Scientist: The target is an HTH lysR-type domain-containing protein from Erysipelothrix: MDLKKLNYFVALVEEGNFTRAARSLSVTQPALSWNVKYLEDVLSTQLVKRSTNGIEITKAGEMLYNGAKELLQEADELKKSVSKVGLQK

The starting nanobody, numbered sequentially like the target, is: EVQLVESGGGLVQPGGSLRLSCTASGMISSNNDMGWYRQAPGNQRELAATITTGGSAKYADSVKGRFTISRDKNTVYLQMNSLKPEDTAVYYCHLKDYLEDDWIILYWGQGTQVTVSS

Modelled complex:
Amino acid sequence: MDLKKLNYFVALVEEGNFTRAARSLSVTQPALSWNVKYLEDVLSTQLVKRSTNGIEITKAGEMLYNGAKELLQEADELKKSVSKVGLQK
Amino acid sequence: EVQLVESGGGLVQPGGSLRLSCTASGMISSNNDMGWYRQAPGNQRELAATITTGGSAKYADSVKGRFTISRDKNTVYLQMNSLKPEDTAVYYCHLKDYLEDDWIILYWGQGTQVTVSS
């Protein structure tokens, strides 16, 4: 389970649609679907189900969405902090 | 098909006020939460306020006492007072529709920009 796959999942939830999320991530829809399926296999739980104009998620999927956002934010802050130290000498 | 239509964003000076509205259309269960998330550039989308069909409201700590959420059926309003530059974000209307068997459908609006600058 890596940050790229978590970012794909967050984008899926926020776009509400596999096609739109794949477009926003500049990946194919099959690639996005495979990455979400991978997360479900690794976590041994169902996270999402397709819907016509919304995304159906399980309570586990909602938990992952909220937790993934926090992890991605912390990772980005760490990247910025490390880069800033390099510039300060 | 469920659609969320937001309005009310804009540019305002610090200390000012704005009121956002959002109307949901389509088939929605009687058990749902509506509300607002916000996303500043470079940040993750965060909850600002939610309200149940019964009128029970919850707020993020950062907006308590300044924002008031209210609801009339499928229309939700966010009164934002004492606005600060830190409130600058795209505000997304959000609907969480609770289904049977622990499934949830999440819906998002297109987003409306709120900019607080002096």

Colleague: Every structure and binding effect here is predicted, not measured.

Scientist: In the binder's CDR3, I105 rests against target G54 and E56, while L106 touches target I57 and pairs backbones with I55. After I105L and L106I, how well is it predicted to bind?

Colleague: Probably far less well. No reliable pose emerges, and this mutant alone cannot say which edit is responsible.

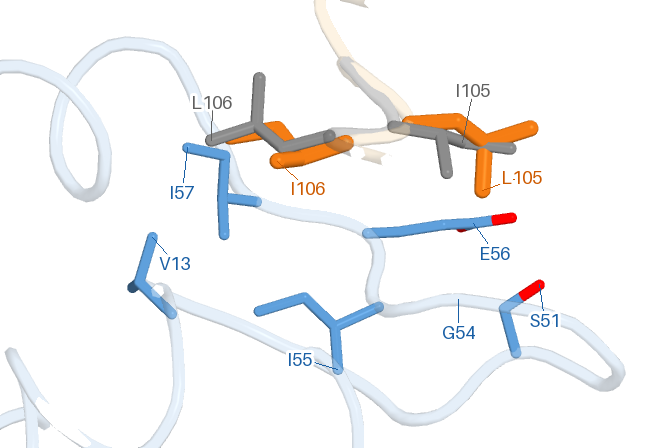
I105L and L106I near target G54, I55, E56 and I57, with old side chains gray, new ones orange and target residues blue. Each close-up shows one of several predicted models, with close polar atoms joined by dashes; the description keeps to bonds found in a majority of the models.

Scientist: Binder I104 makes a backbone hydrogen bond with target I57. Would I104N lose grip?

Colleague: Yes, its predicted grip loosens greatly, leaving no dependable pose. A short polar side chain may be a poor neighbour for the target's isoleucine.

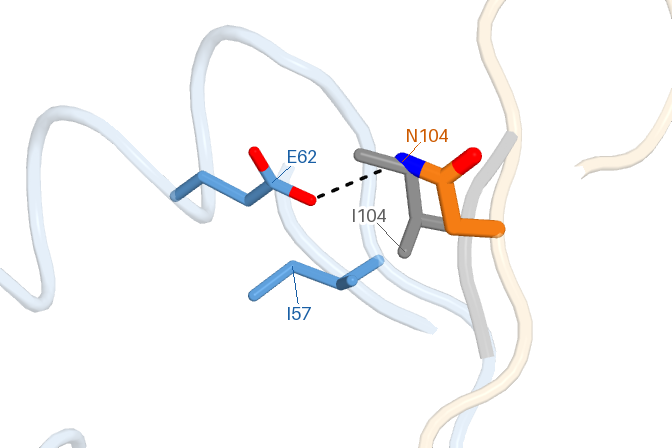
I104N beside target I57 and E62.

Scientist: Would L106V, trimming the binder leucine that lies against target I57, be expected to raise or lower binding?

Colleague: Lower it sharply, most likely. The complex becomes uncertain; perhaps valine is too short, or branches too near the backbone.

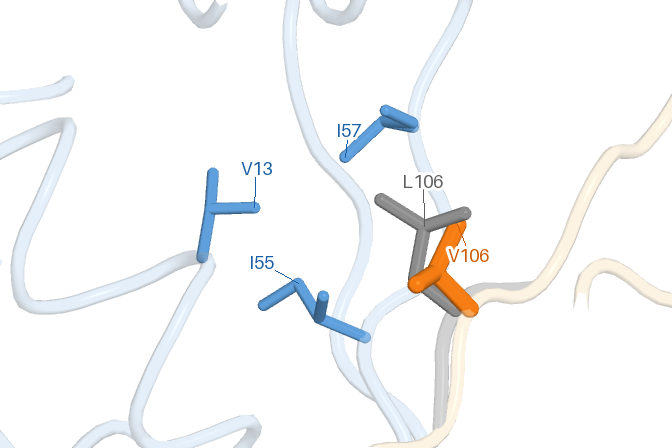
L106V overlaid on the earlier pose, near target V13, I55 and I57.

Scientist: Binder T52, in CDR2, has no lasting contact, and D102 only grazes target I57, T58 and K59. Will T52S with D102G engage more strongly?

Colleague: No, less strongly, by prediction. Neither new residue holds a contact, and the binder's N-terminus leaves target N53. Glycine might loosen CDR3, though the edits are confounded.

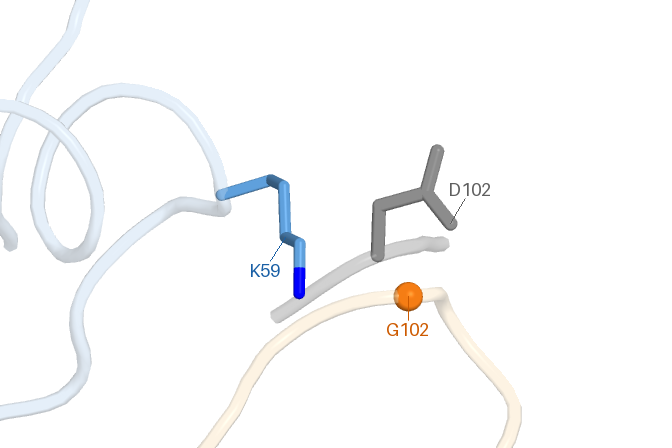
D102G near target K59.

Scientist: Is I105L alone, over target G54 and E56, expected to enhance or reduce affinity?

Colleague: Expected to do neither. Leucine keeps the E56 contact, though a few others fade, including binder L106's backbone bond to target I55. That points to L106I as the trouble in the earlier pair.

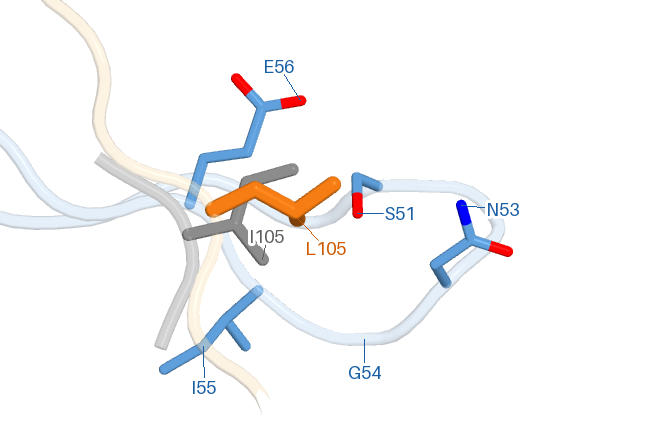
I105L near target G54, I55 and E56.

Scientist: Binder W103 spreads across target Q46, V48, K49 and E56 through T58; L106 meets I55 and I57. How well is a mutant with W103E and L106Y predicted to bind?

Colleague: Probably better, and it becomes the incumbent. E103 forms a salt bridge with target K49, despite sitting near the like-charged E56. Y106 keeps the backbone pairing, packs against target V13, I57, E62 and Y65, and hydrogen-bonds to E62. The ring seems to fill space leucine left open, but either edit could explain the gain.

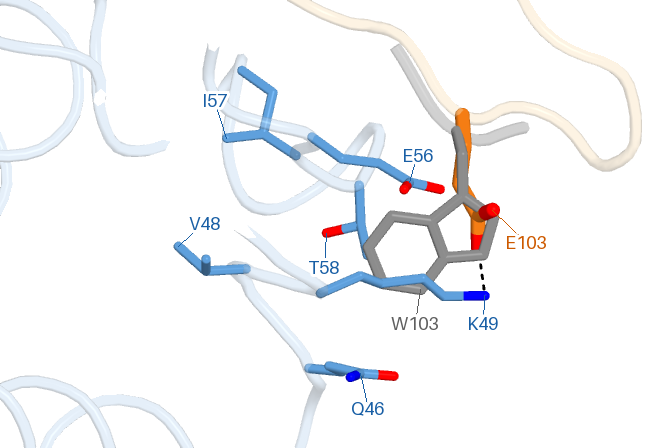
W103E among target Q46, V48, K49 and E56 through T58.

Scientist: E103W and Y106H replace that salt-bridging glutamate and that packed tyrosine. Would the binder lose grip?

Colleague: Yes, severely in the prediction, with no credible pose. This is the starting binder except for H106, so histidine is suspect, perhaps being too polar beside target V13 and I57.

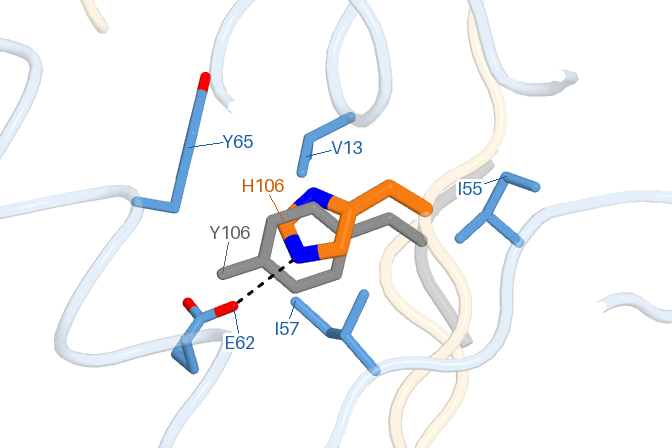
Y106H near target V13, I57, E62 and Y65.

Scientist: In the incumbent, D102 just brushes target T58 and K59. Would D102G alone be predicted to raise or lower binding?

Colleague: Most likely lower it a great deal; the binder finds no convincing placement. Such faint contacts don't explain that, so aspartate may help shape the loop.

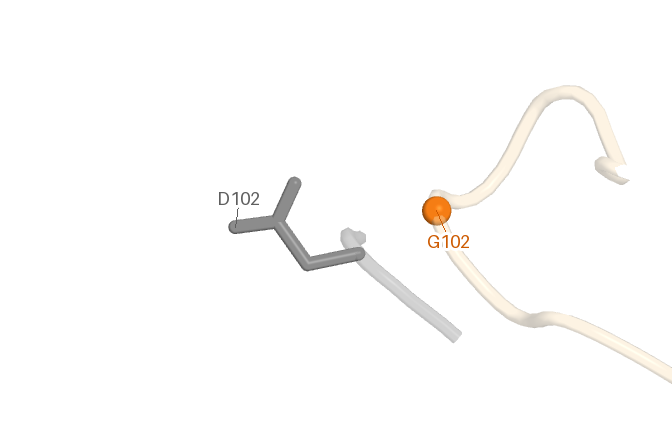
D102G overlaid on the earlier pose, with no target residue close enough to draw.

Scientist: Binder I104 now touches target I57 and E62, still pairing backbones with I57. Will I104Y engage more strongly?

Colleague: Yes, it is predicted to, and the incumbent takes on Y104. The same contacts persist, while binder D102 settles against target K59 and E103 against T58. The larger side chain may seat this stretch more snugly.

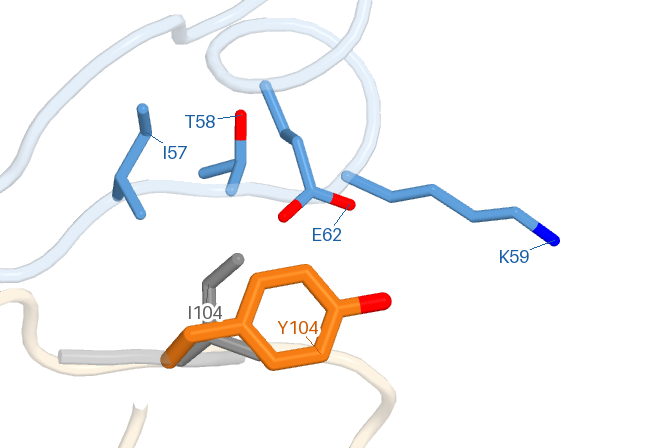
I104Y beside target I57, T58, K59 and E62.

Scientist: Binder Y104 lies on target I57 and E62, and Y107 on N53. Is Y104R with Y107F enhancing or reducing?

Colleague: Expected to reduce affinity. R104 gains a salt bridge to target E62 and F107 touches N53 and G54, but binder D102 loses a backbone bond to target K59. The cause is unclear from this pair.

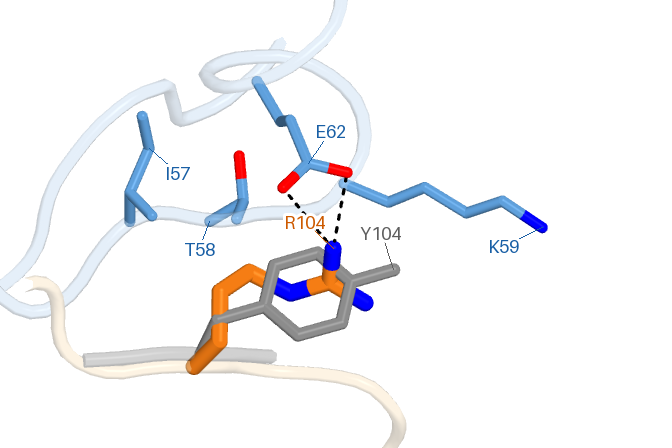
Y104R near target I57, K59 and E62.

Scientist: And after Y104R alone, replacing that ring over target I57 and E62?

Colleague: It is predicted to bind about as well, so Y104 stays. Arginine keeps the backbone bond, lies along target I57 and K59, and bridges to E62, plausibly offsetting the lost ring. This implicates Y107F in the pair's decline.

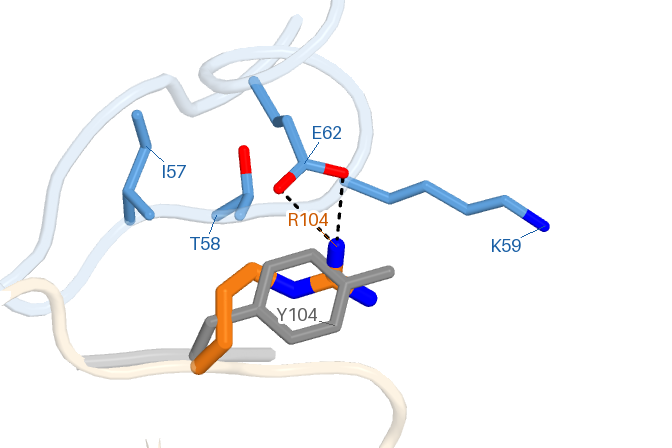
Y104R alongside target I57, T58, K59 and E62.

Scientist: Binder I105 contacts target G54 and E56, and Y106 hydrogen-bonds to E62 and I55. Would I105T with Y106F lose grip?

Colleague: Yes, the modelled grip is much looser. T105 hardly reaches target I55 and E56. F106 keeps the ring packing but neither hydrogen bond. The missing hydroxyl may matter, as may the smaller residue at 105.

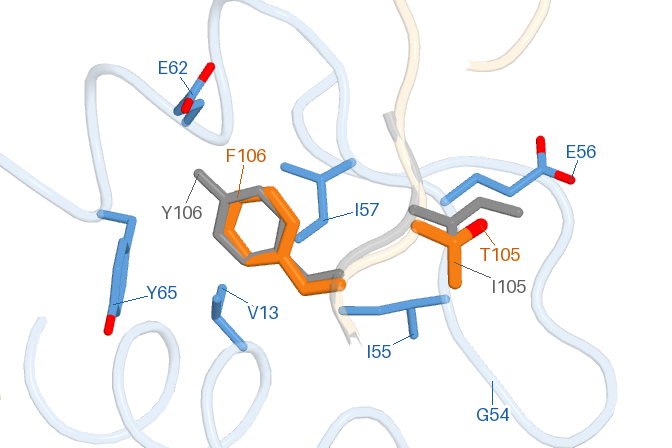
I105T and Y106F near target V13, E56, I57, E62 and Y65.

Scientist: Binder Y104 and Y106 both touch target I57 and E62. Would Y104W with Y106I be expected to raise or lower binding?

Colleague: Lower it steeply, most likely, without a trustworthy pose. Isoleucine at 106 is already suspect, so tryptophan cannot be judged separately.

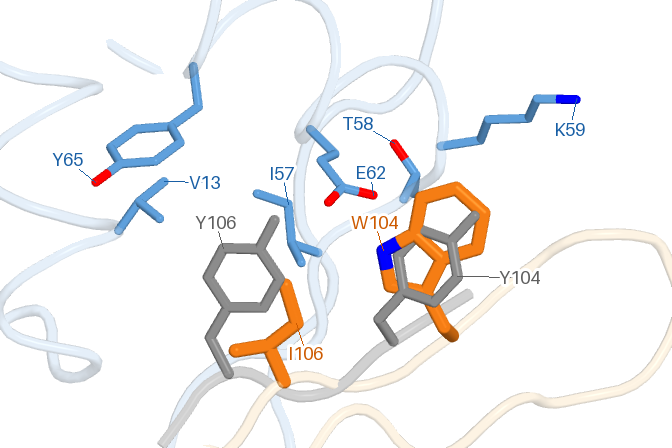
Y104W and Y106I around target V13, I57, E62 and Y65.

Scientist: Binder K96 forms a salt bridge with target E62, which Y104 also touches. Will K96I with Y104D engage more strongly?

Colleague: No, far less strongly in the prediction, and no clear pose remains. Removing a positive charge and adding a negative one beside E62 could both hurt.

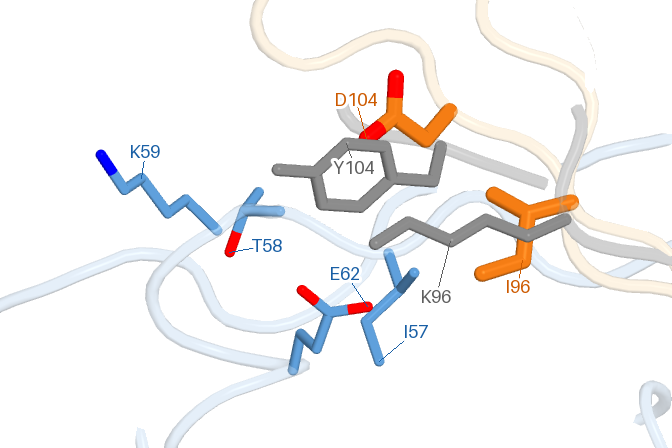
K96I and Y104D overlaid on the earlier pose, near target I57, K59 and E62.

Scientist: E103W and Y106L restore the binder's original residues, replacing the bridge to target K49 and the ring against V13 and Y65. Enhancing or reducing?

Colleague: Expected to reduce affinity. W103 recovers its broad footprint, but L106 touches only target I57. The E103 and Y106 pair thus seems to keep its advantage alongside Y104.

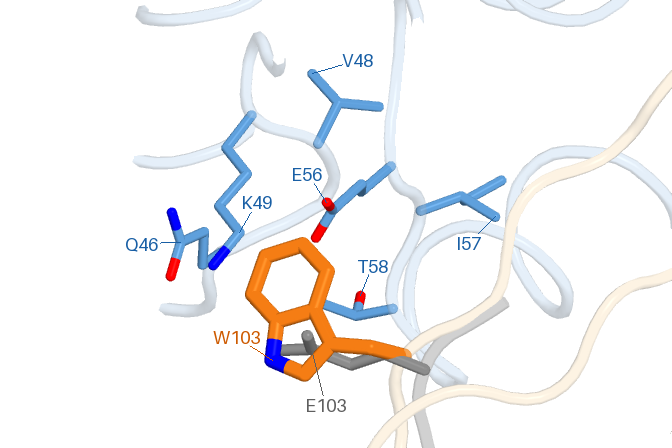
E103W among target Q46, V48, K49 and E56 through T58.

Scientist: Binder E103 meets target K49 and T58, and Y107 rests on N53. How well is E103D with Y107E predicted to bind?

Colleague: Probably much less well, with no secure pose. Aspartate may reach target K49 poorly, and glutamate gives up the ring at 107; their shares are unknown.

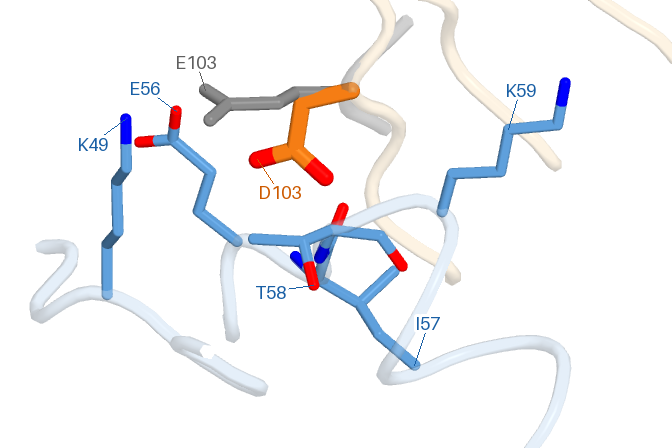
E103D overlaid on the earlier pose, near target K49, E56 and T58.

Scientist: Binder E103 bridges to target K49 but sits near E56, while I105 touches G54 and E56. Would E103L with I105R lose grip?

Colleague: No, its predicted grip tightens, making it the incumbent. L103 packs against target K49, E56 and T58. R105 forms a salt bridge with E56 and a hydrogen bond to S51, although binder D102 lets go of target K59. Trading repulsion for attraction at E56 is a plausible reason, but neither edit is isolated.

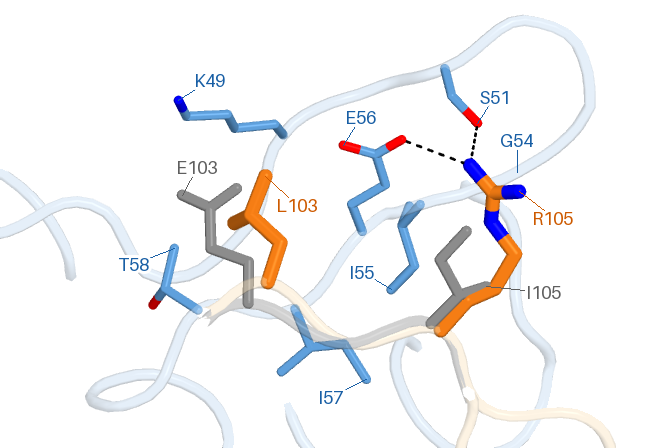
E103L and I105R near target K49, S51, E56 and T58.

Scientist: Which design is best overall?

Colleague: That one, carrying W103L, I104Y, I105R and L106Y. It has a confident modelled interface and is predicted to bind far better than the start: EVQLVESGGGLVQPGGSLRLSCTASGMISSNNDMGWYRQAPGNQRELAATITTGGSAKYADSVKGRFTISRDKNTVYLQMNSLKPEDTAVYYCHLKDYLEDDLYRYYWGQGTQVTVSS

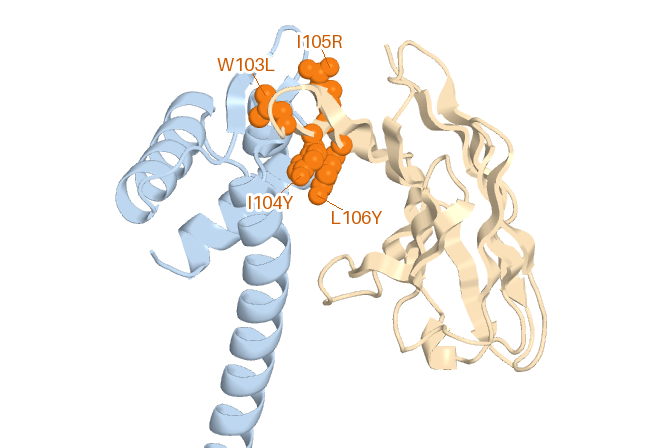
The final complex, with the target pale blue, the binder pale orange and changed side chains as orange spheres.

Scientist: What does this target want from a binder?

Colleague: The predictions favor a CDR3 running along the target's I55 to T58 strand, with binder 104 pairing backbones with target I57. They favor tyrosine at 104, or arginine about equally, and tyrosine at 106, packed against target V13, I57 and Y65 and hydrogen-bonded to E62. Leucine at 103 and arginine at 105 work as a pair around target E56.

Binder K96 supplies a positive partner for target E62. Framework Q44, R45 and W108, never varied, add contacts to the target's helices around V13, E14, K69 and Q73.

The predictions argue for keeping binder D102 and Y107, and against asparagine at 104 or valine, isoleucine and histidine at 106. Acidic residues at 104 or 107 also look unfavorable, though they appear only alongside other edits.